# Design review: a nanobody against a Sphingomonas ferredoxin

The starting design was a 116-residue nanobody that sat side-on against its target, a (2Fe-2S) ferredoxin from Sphingomonas, using its framework as well as its CDR loops. All structures and binding outcomes here were computed, with no measured affinities behind them.

Target: MPSITYIQQDGVAVSADALPLMTLMETALMGGVDGIIGTCGGICSCATCHVWIDPAWADRLEAPNAEEAEMIEGLVHRQPTSRLGCQVALNEALDGLIVRVPPAE

Starting binder: EVQLVESGGGLVQAGGSLRLFCAASGFTSSPKYTAWLRQAPGKRREWVALIRSESLIYYADSVKDRFTISRDNAKNTVSLQMNSLKPEDTAIYFCARLYGSEYFLWGQGTQVTVSS

Predicted starting complex, target first:
């Protein structure tokens, strides 16, 4: 099962194992990661699951679809590596993935 | 609104057993998975067990071979049988319903206390 590392705003790293077909948001919530909330349950109608993908990993993910990209454009803390965690499905190819939790919007 | 309700917690001596139950309150759609999570005082929330179907069940290493998750289709409930309990199993246990990109719901939790 892939292991994901979330670097929180306070610098504390939290590692969580992703179960099959879980998203980055779900894995964070099950692992108790601070700053990833998922208020809208992952239906892509709010940005409470915003993460920055570590640059070493950014090219290994599928590009955001148009809906996700549009949501990201509205984020104050958006970066070139921004993703919505509810839209990132995890698999074994992403074992070791590192993401950072942005400041609250 | 849909709520998940956990029950079956209590005080038990080390080596003992408890069975937790998770039921949906109100109307519900069928979940893709049901999970048990736990949080001890001062610690991060951690997952314990997850069931997608009777053939797709996952356990955290710390509870493997001691806990059994199961589903009762007739009652639309999910349960967690906890055997050989240890003091480090002391926590509030939460039932969560997980949908990929659609829904994420939790209950209020049920306290499990294991005395040595």
């Amino acid at each position: 099962m892939p292991s994901i590392t979330y670097i929180q705003q306070d610098g504390v790293a939290v590692s969580a194992d992703a179960l099959p077909l879980m998203t980055l948001m779900e894995t964070a919530l099950m692992g108790g990661v601070d700053g990833i909330i998922g208020t809208c349950g992952g239906i892509c109608s709010c940005a409470t699951c915003h993460v920055w993908i570590d640059p070493a990993w950014a090219d290994r993910l599928e590009a955001p679809n148009a809906e996700e990209a549009e949501m990201i454009e509205g984020l104050v803390h958006r970066q070139p590596t921004s993703r919505l965690g509810c839209q990132v499905a995890l698999n074994e190819a992403l074992d070791g993935l590192i993401v950072r939790v942005p400041p609250a919007e | 609104e849909v709520q998940l309700v956990e029950s079956g917690g209590g005080l038990v001596q080390a080596g003992g057993s408890l069975r937790l139950f998770c039921a949906a309150s109100g109307f519900t759609s069928s979940p893709k998975y049901t999970a048990w999570l736990r949080q001890a005082p001062g610690k991060r929330r951690e997952w314990v067990a997850l069931i997608r179907s009777e053939s797709l069940i996952y356990y955290a290493d710390s509870v493997k071979d001691r806990f059994t998750i199961s589903r009762d289709n007739a009652k639309n409930t999910v349960s967690l049988q906890m055997n050989s309990l240890k003091p480090e199993d002391t926590a509030i246990y939460f039932c969560a319903r997980l949908y990929g990109s659609e829904y994420f719901l939790w209950g209020q939790g049920t306290q499990v206390t294991v005395s040595s």

Numbering is sequential along each chain and follows no antibody scheme. Binder residues A35, L37 and W47 gathered around M30 on a target helix, while F104 of CDR3 rested against the neighbouring L29. In CDR2, R52 lay against target L21 and Y58 covered target L19 and P20, on a loop that W47 also reached. Framework R44 hydrogen-bonded to target Q8 and the G32 backbone, and R45 to the backbone of target L29.

Each mutant carried swaps in the binder and was compared with the incumbent, the best design up to that point.

## 1. Y33->Q, F104->L

With Y33->Q in CDR1 and F104->L in CDR3, the nanobody was less likely to bind, by the model. Y33 had grazed target M22 and E26, and F104 had leaned on target L29. The mutant could not be placed reliably, so its contacts were unknown and neither lost ring could be blamed alone. The starting design stayed.

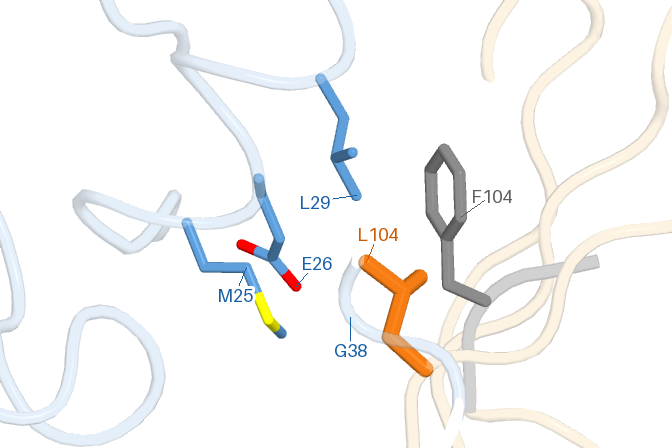
F104->L beside target M25, E26, L29 and G38, with the old side chain gray, the new one orange and target residues blue. In every panel, a dashed line is a polar contact in that particular model; the text counts only contacts that most of the models share.

## 2. E102->S, F104->H

The CDR3 swaps E102->S and F104->H weakened the modelled interaction and were dropped. E102 had skimmed the target loop from C40 to I43. Serine removed its charge, while histidine put a more polar ring where F104 had met target L29. With no dependable pose, contacts could not explain the decline.

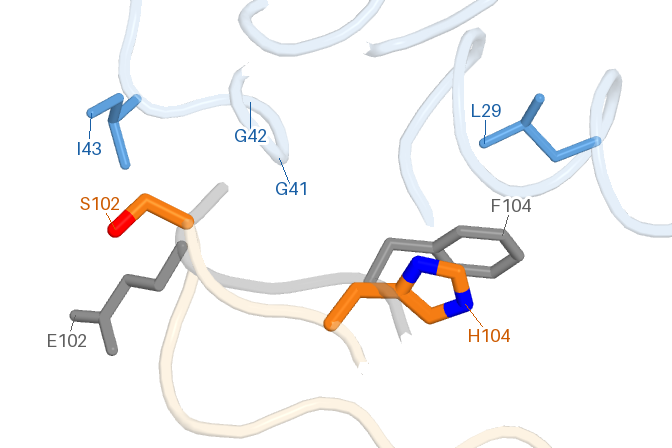
E102->S and F104->H laid onto the earlier design's pose, near target L29, G41, G42 and I43.

## 3. Y33->E, Y99->E

Introducing Y33->E and Y99->E made binding less likely in the model, and neither was kept. Binder Y99 had no lasting target contact, but Y33 had been close to target M22 and E26. A glutamate there might have repelled E26, although the mutant's position was too uncertain to confirm this.

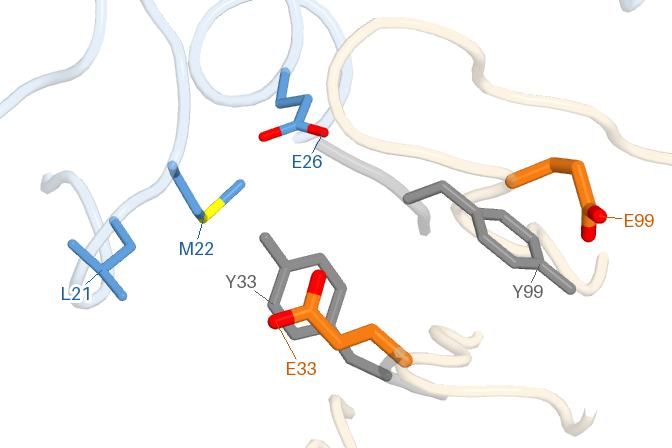
Y33->E and Y99->E with target L21, M22 and E26.

## 4. Y33->H, R52->E, E102->Q

This mutant combined Y33->H, R52->E and E102->Q, and the modelled interaction got weaker. The swaps shrank the ring near target E26, reversed the charge beside target L21 and neutralised the side chain by the target's C40 to I43 loop. No trustworthy pose emerged to separate those effects, and the incumbent stood.

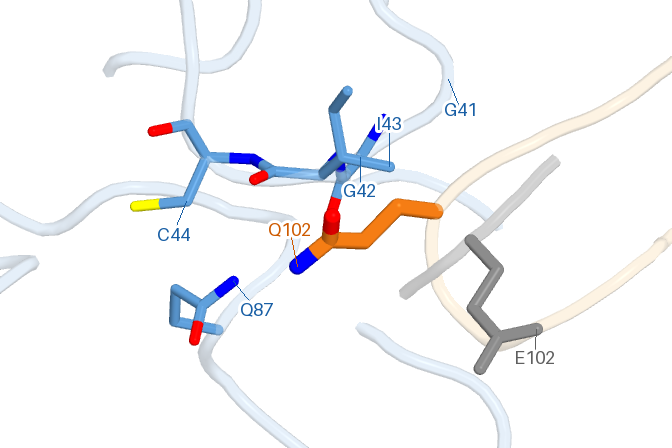
E102->Q laid onto the earlier design's pose, with target G41, G42, I43, C44 and Q87.

## 5. Y58->R, E102->T, F104->W

Together, Y58->R, E102->T and F104->W lowered the predicted likelihood of binding. Arginine put a charge where the binder's tyrosine had covered nonpolar target L19 and P20, threonine shortened position 102, and tryptophan added bulk where F104 had met target L29. The new arrangement was unresolved, leaving the cause open and the starting design in place.

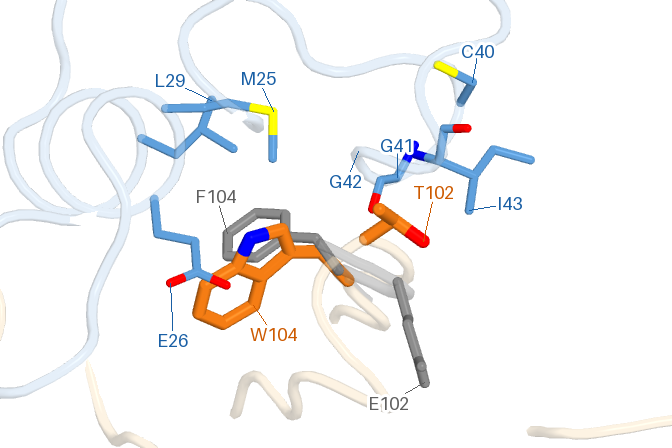
E102->T and F104->W laid onto the earlier design's pose, near target M25, E26, L29 and C40 to I43.

## 6. L56->E, E102->T

Pairing L56->E with E102->T strengthened the modelled interaction, and both swaps entered the incumbent. Binder position 56 made no stable contact before or after. T102 settled against target C86, whereas glutamate had only brushed the C40 to I43 loop. Elsewhere, binder Y33 gained a hydrogen bond to target E26 and contact with M30, and binder R44 closed against target G32.

A short, uncharged residue plausibly fitted better near the cysteines. The same swap had appeared in mutant 5, however, so its companions mattered.

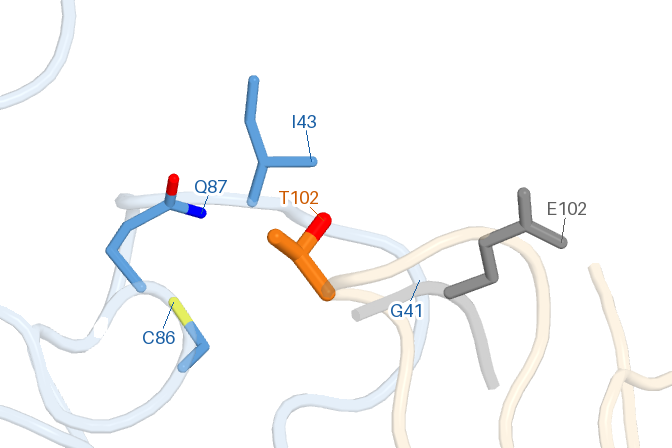
E102->T among target G41, I43, C86 and Q87.

## 7. Y33->F, R52->Y, L98->F

After Y33->F, R52->Y and L98->F, the nanobody was more likely to bind, by the model, and all three were carried forward. F33 still lay against target M22, E26 and M30, though without the hydroxyl that had bonded to E26. Y52 preserved a hydrogen bond to the target P20 backbone that R52 had made in the incumbent.

L98 had hardly reached target E26, but F98 spanned E26, L29 and M30, suggesting that the larger ring covered the helix better. Binder K32 also gained contact with target L21 and E26, including a hydrogen bond to the L21 backbone, while binder F104 left target M30. No swap could take sole credit.

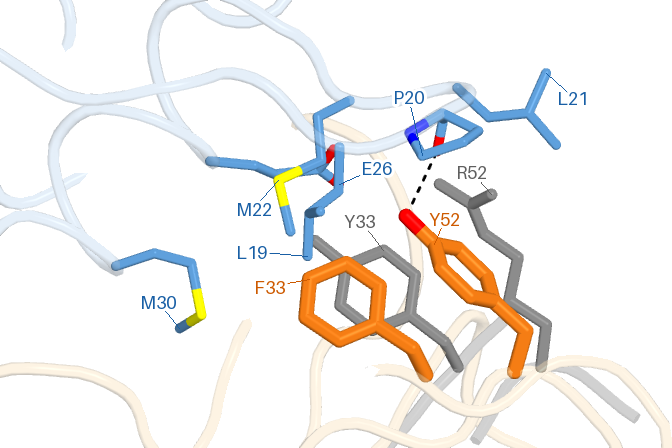
Y33->F and R52->Y with target L19 to M22, E26 and M30.

## 8. S101->D, T102->S

The modelled interaction got stronger with S101->D and T102->S, making this mutant the incumbent. S101 had lightly touched target M25, C86 and Q87, and D101 only grazed Q87. S102 kept threonine's contacts with target C44 and C86 and added M25, while binder F104 lost target I37. Shedding a methyl group may have let the loop settle differently, but the aspartate's contribution was not isolated.

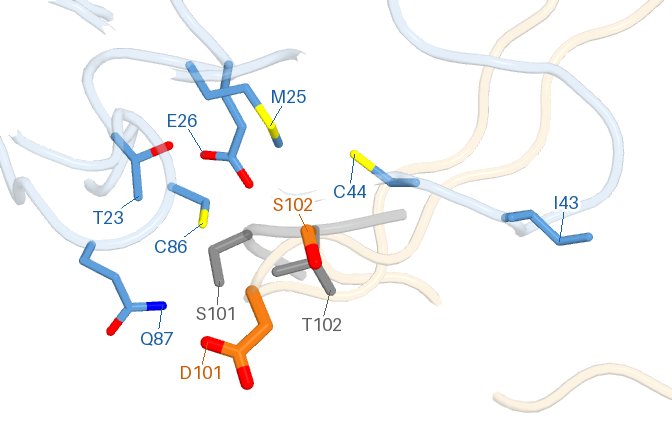
T102->S and S101->D near target M25, C44, C86 and Q87.

## 9. K32->F, D101->Y

With K32->F and D101->Y, binding became far less likely in the model, and both were discarded. K32 had formed a salt bridge with target E26 and a hydrogen bond to the L21 backbone. Phenylalanine could make neither and found no steady partner. Y101 exchanged a faint contact with target Q87 for faint ones with G42 and I43.

Binder Y52 gained target L21, but binder R45 and F98 lost target G32 and L29, respectively. Removing the lysine's polar bonds seemed the likeliest cause.

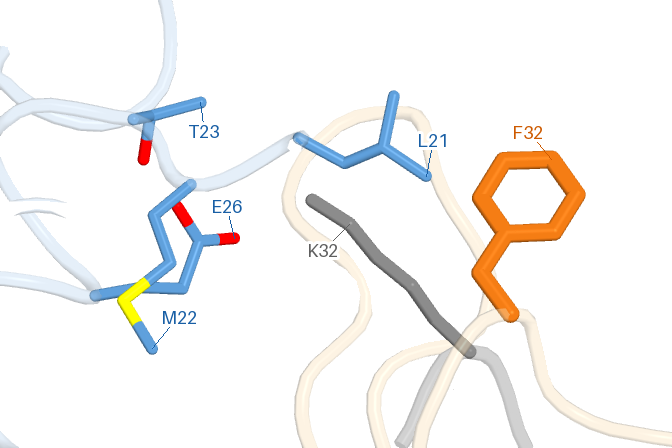
K32->F beside target L21, M22, T23 and E26.

## 10. S102->G, Y103->G, F104->D

The swaps S102->G, Y103->G and F104->D left the modelled interaction about the same, so the incumbent was retained. The glycines made only glancing contacts where S102 had met target M25, C44 and C86 and Y103 had met target G42. D104 rested on target G38, giving up phenylalanine's contacts with M25, L29 and C44 and its backbone bond to G42. That so much side chain could go suggested that this stretch did not depend on bulk.

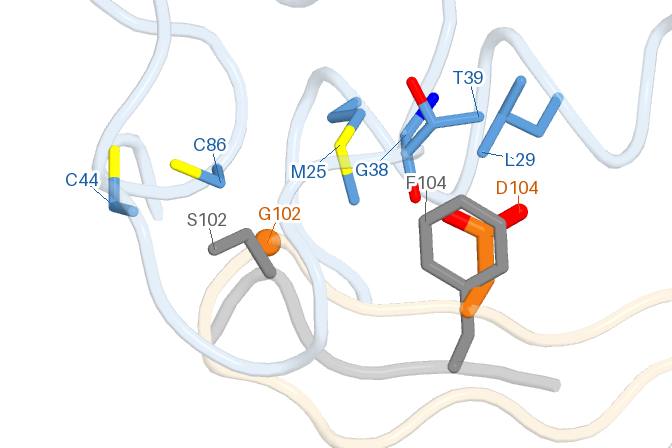
F104->D and S102->G with target M25, L29, G38, T39, C44 and C86.

## 11. F98->L, S102->E

Restoring two starting residues through F98->L and S102->E gave a weaker modelled interaction, and the incumbent held. L98 kept target E26 but lost L29 and M30. E102 lost serine's contacts with target M25, C44 and C86 and found no replacement, although binder F104 gained target E26. The result agreed with mutants 6 and 7 without showing which position mattered more.

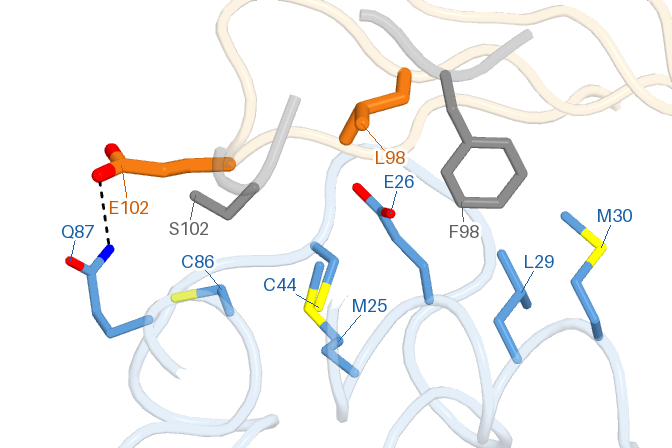
S102->E and F98->L near target M25, E26, L29, M30, C44 and C86.

## 12. Y58->F, F98->L, Y103->F

The mutant bearing Y58->F, F98->L and Y103->F was much less likely to bind, by the model, and was set aside. F58 held target P20 but lost L19, L98 again retained only target E26, and F103 left target G42 to graze T39.

Binder L50 gained target M22, but binder W47 lost its backbone bond with target M30, and binder R44 and S102 parted from target G32 and C86. This widespread loosening could explain the large drop, which could not be pinned on one swap.

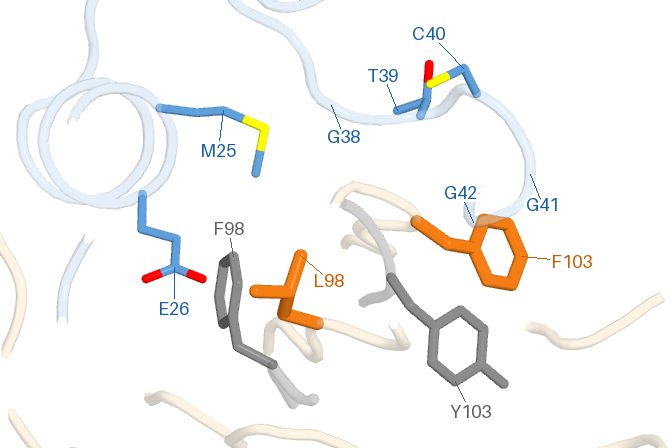
F98->L and Y103->F with target M25, E26 and G38 to G42.

## 13. K32->V, L50->W

Under K32->V and L50->W, the modelled interaction weakened, and neither swap was adopted. V32 only brushed target L21, lacking lysine's hydrogen bond there and its salt bridge to target E26. W50 touched target L19 as leucine had. The binder also took a different pose, which either the lost charge or the added bulk might have caused.

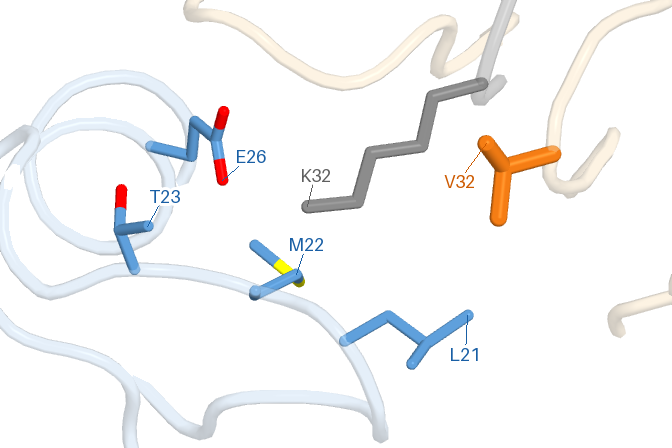
K32->V near target L21, M22, T23 and E26.

## 14. Y58->L, S102->M

Predicted binding was about as likely with Y58->L and S102->M as without them, and the incumbent stayed. L58 still covered target L19 and P20, suggesting that an aliphatic side chain could stand in for the ring. M102 traded serine's partners for target C46, with which it formed a backbone hydrogen bond. Binder Y52, F104 and L105 gained target P20, I37 and I43, respectively, to no net benefit.

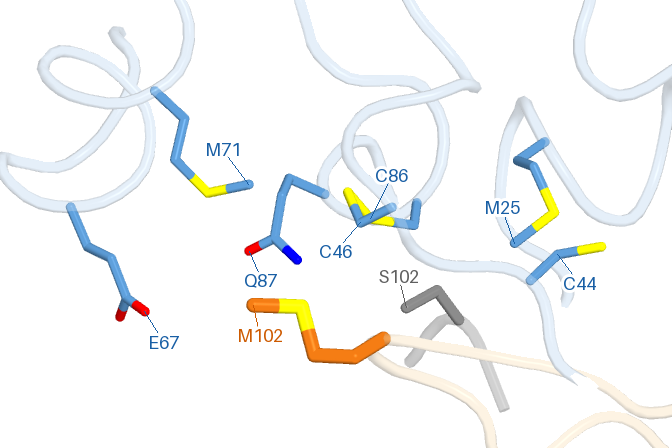
S102->M among target M25, C44, C46, C86 and Q87.

## 15. K32->I, F98->N

Combining K32->I with F98->N left the nanobody less likely to bind in the model, so both were rejected. I32 touched target L21 but lost lysine's polar bonds. N98 hydrogen-bonded to target E26 while no longer covering L29 and M30.

Binder L50, Y52 and Y103 picked up contacts, whereas binder F33 lost target E26 and S102 lost target M25. The gains apparently could not replace the salt bridge and the ring together.

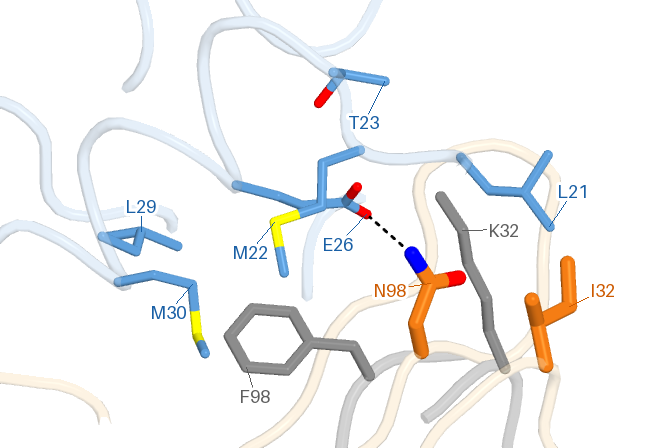
K32->I and F98->N with target L21, E26, L29 and M30.

## 16. E54->D, F104->N

The pair E54->D and F104->N produced a stronger modelled interaction, and both were kept. Binder position 54 had no lasting contact with either acid. N104 gave up phenylalanine's contacts with target M25, L29, C44 and G42 and hydrogen-bonded to the G38 backbone. Binder R44 and Y52 gained packing against target G31 and P20, while S102 lost target M25.

A small amide may suit the exposed backbone of this glycine-rich loop, consistent with the aspartate tolerated in mutant 10. An indirect effect of D54 remained possible.

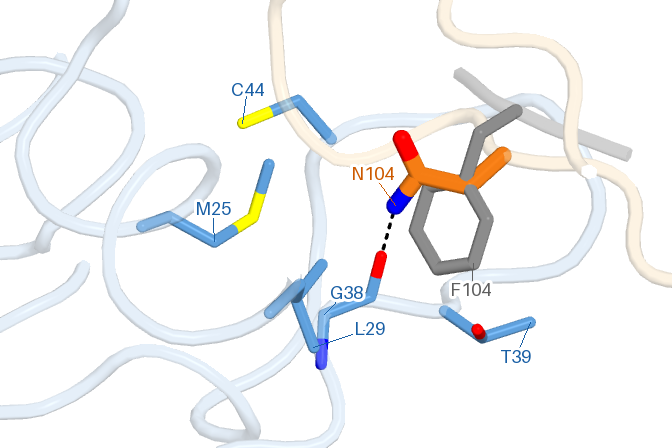
F104->N beside target M25, L29, G38, T39 and C44.

## The resulting design

Mutant 16 was the best overall, with a confidently predicted interface, and by the model it was far more likely to bind than the start. It carried Y33->F, R52->Y, E54->D, L56->E, L98->F, S101->D, E102->S and F104->N.

Final binder: EVQLVESGGGLVQAGGSLRLFCAASGFTSSPKFTAWLRQAPGKRREWVALIYSDSEIYYADSVKDRFTISRDNAKNTVSLQMNSLKPEDTAIYFCARFYGDSYNLWGQGTQVTVSS

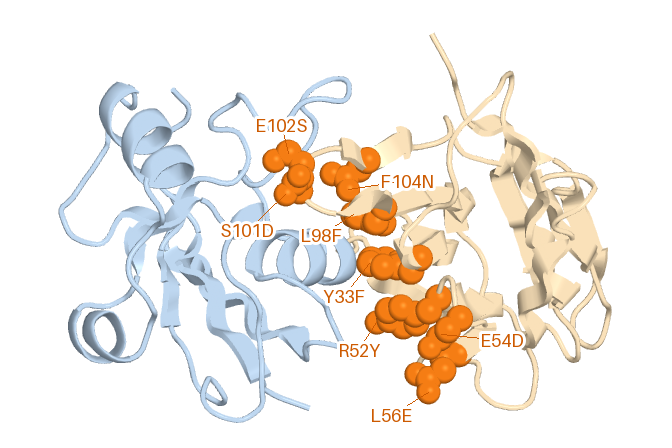
The final complex, with the target pale blue, the binder pale orange and side chains that differ from the start as orange spheres.

## What this target wants

The predictions favoured hydrophobic cover over the target helix around L29 and M30, supplied by binder F33 and F98 alongside A35, L37 and W47. They also favoured lysine at binder position 32, linking target E26 to the L21 backbone. Every mutant that removed K32 or F98 fared worse, though always with other swaps present.

At target L19 and P20, binder Y52 supplied a hydrogen bond, and either tyrosine or leucine at 58 provided cover. Binder A35, L37, R44, R45 and W47 were part of both the first and final interfaces but were never varied.

Near the target's cysteines and glycine-rich loop, the predictions favoured small polar residues: binder S102, which ended with a backbone bond to target C40, and N104, bonded to target G38. This region tolerated glycine or methionine at 102 and needed no ring at 104 in the later designs. The choices to avoid, by the model, were glutamate at 102, a hydrophobic residue at 32, and leucine or asparagine in place of the ring at 98.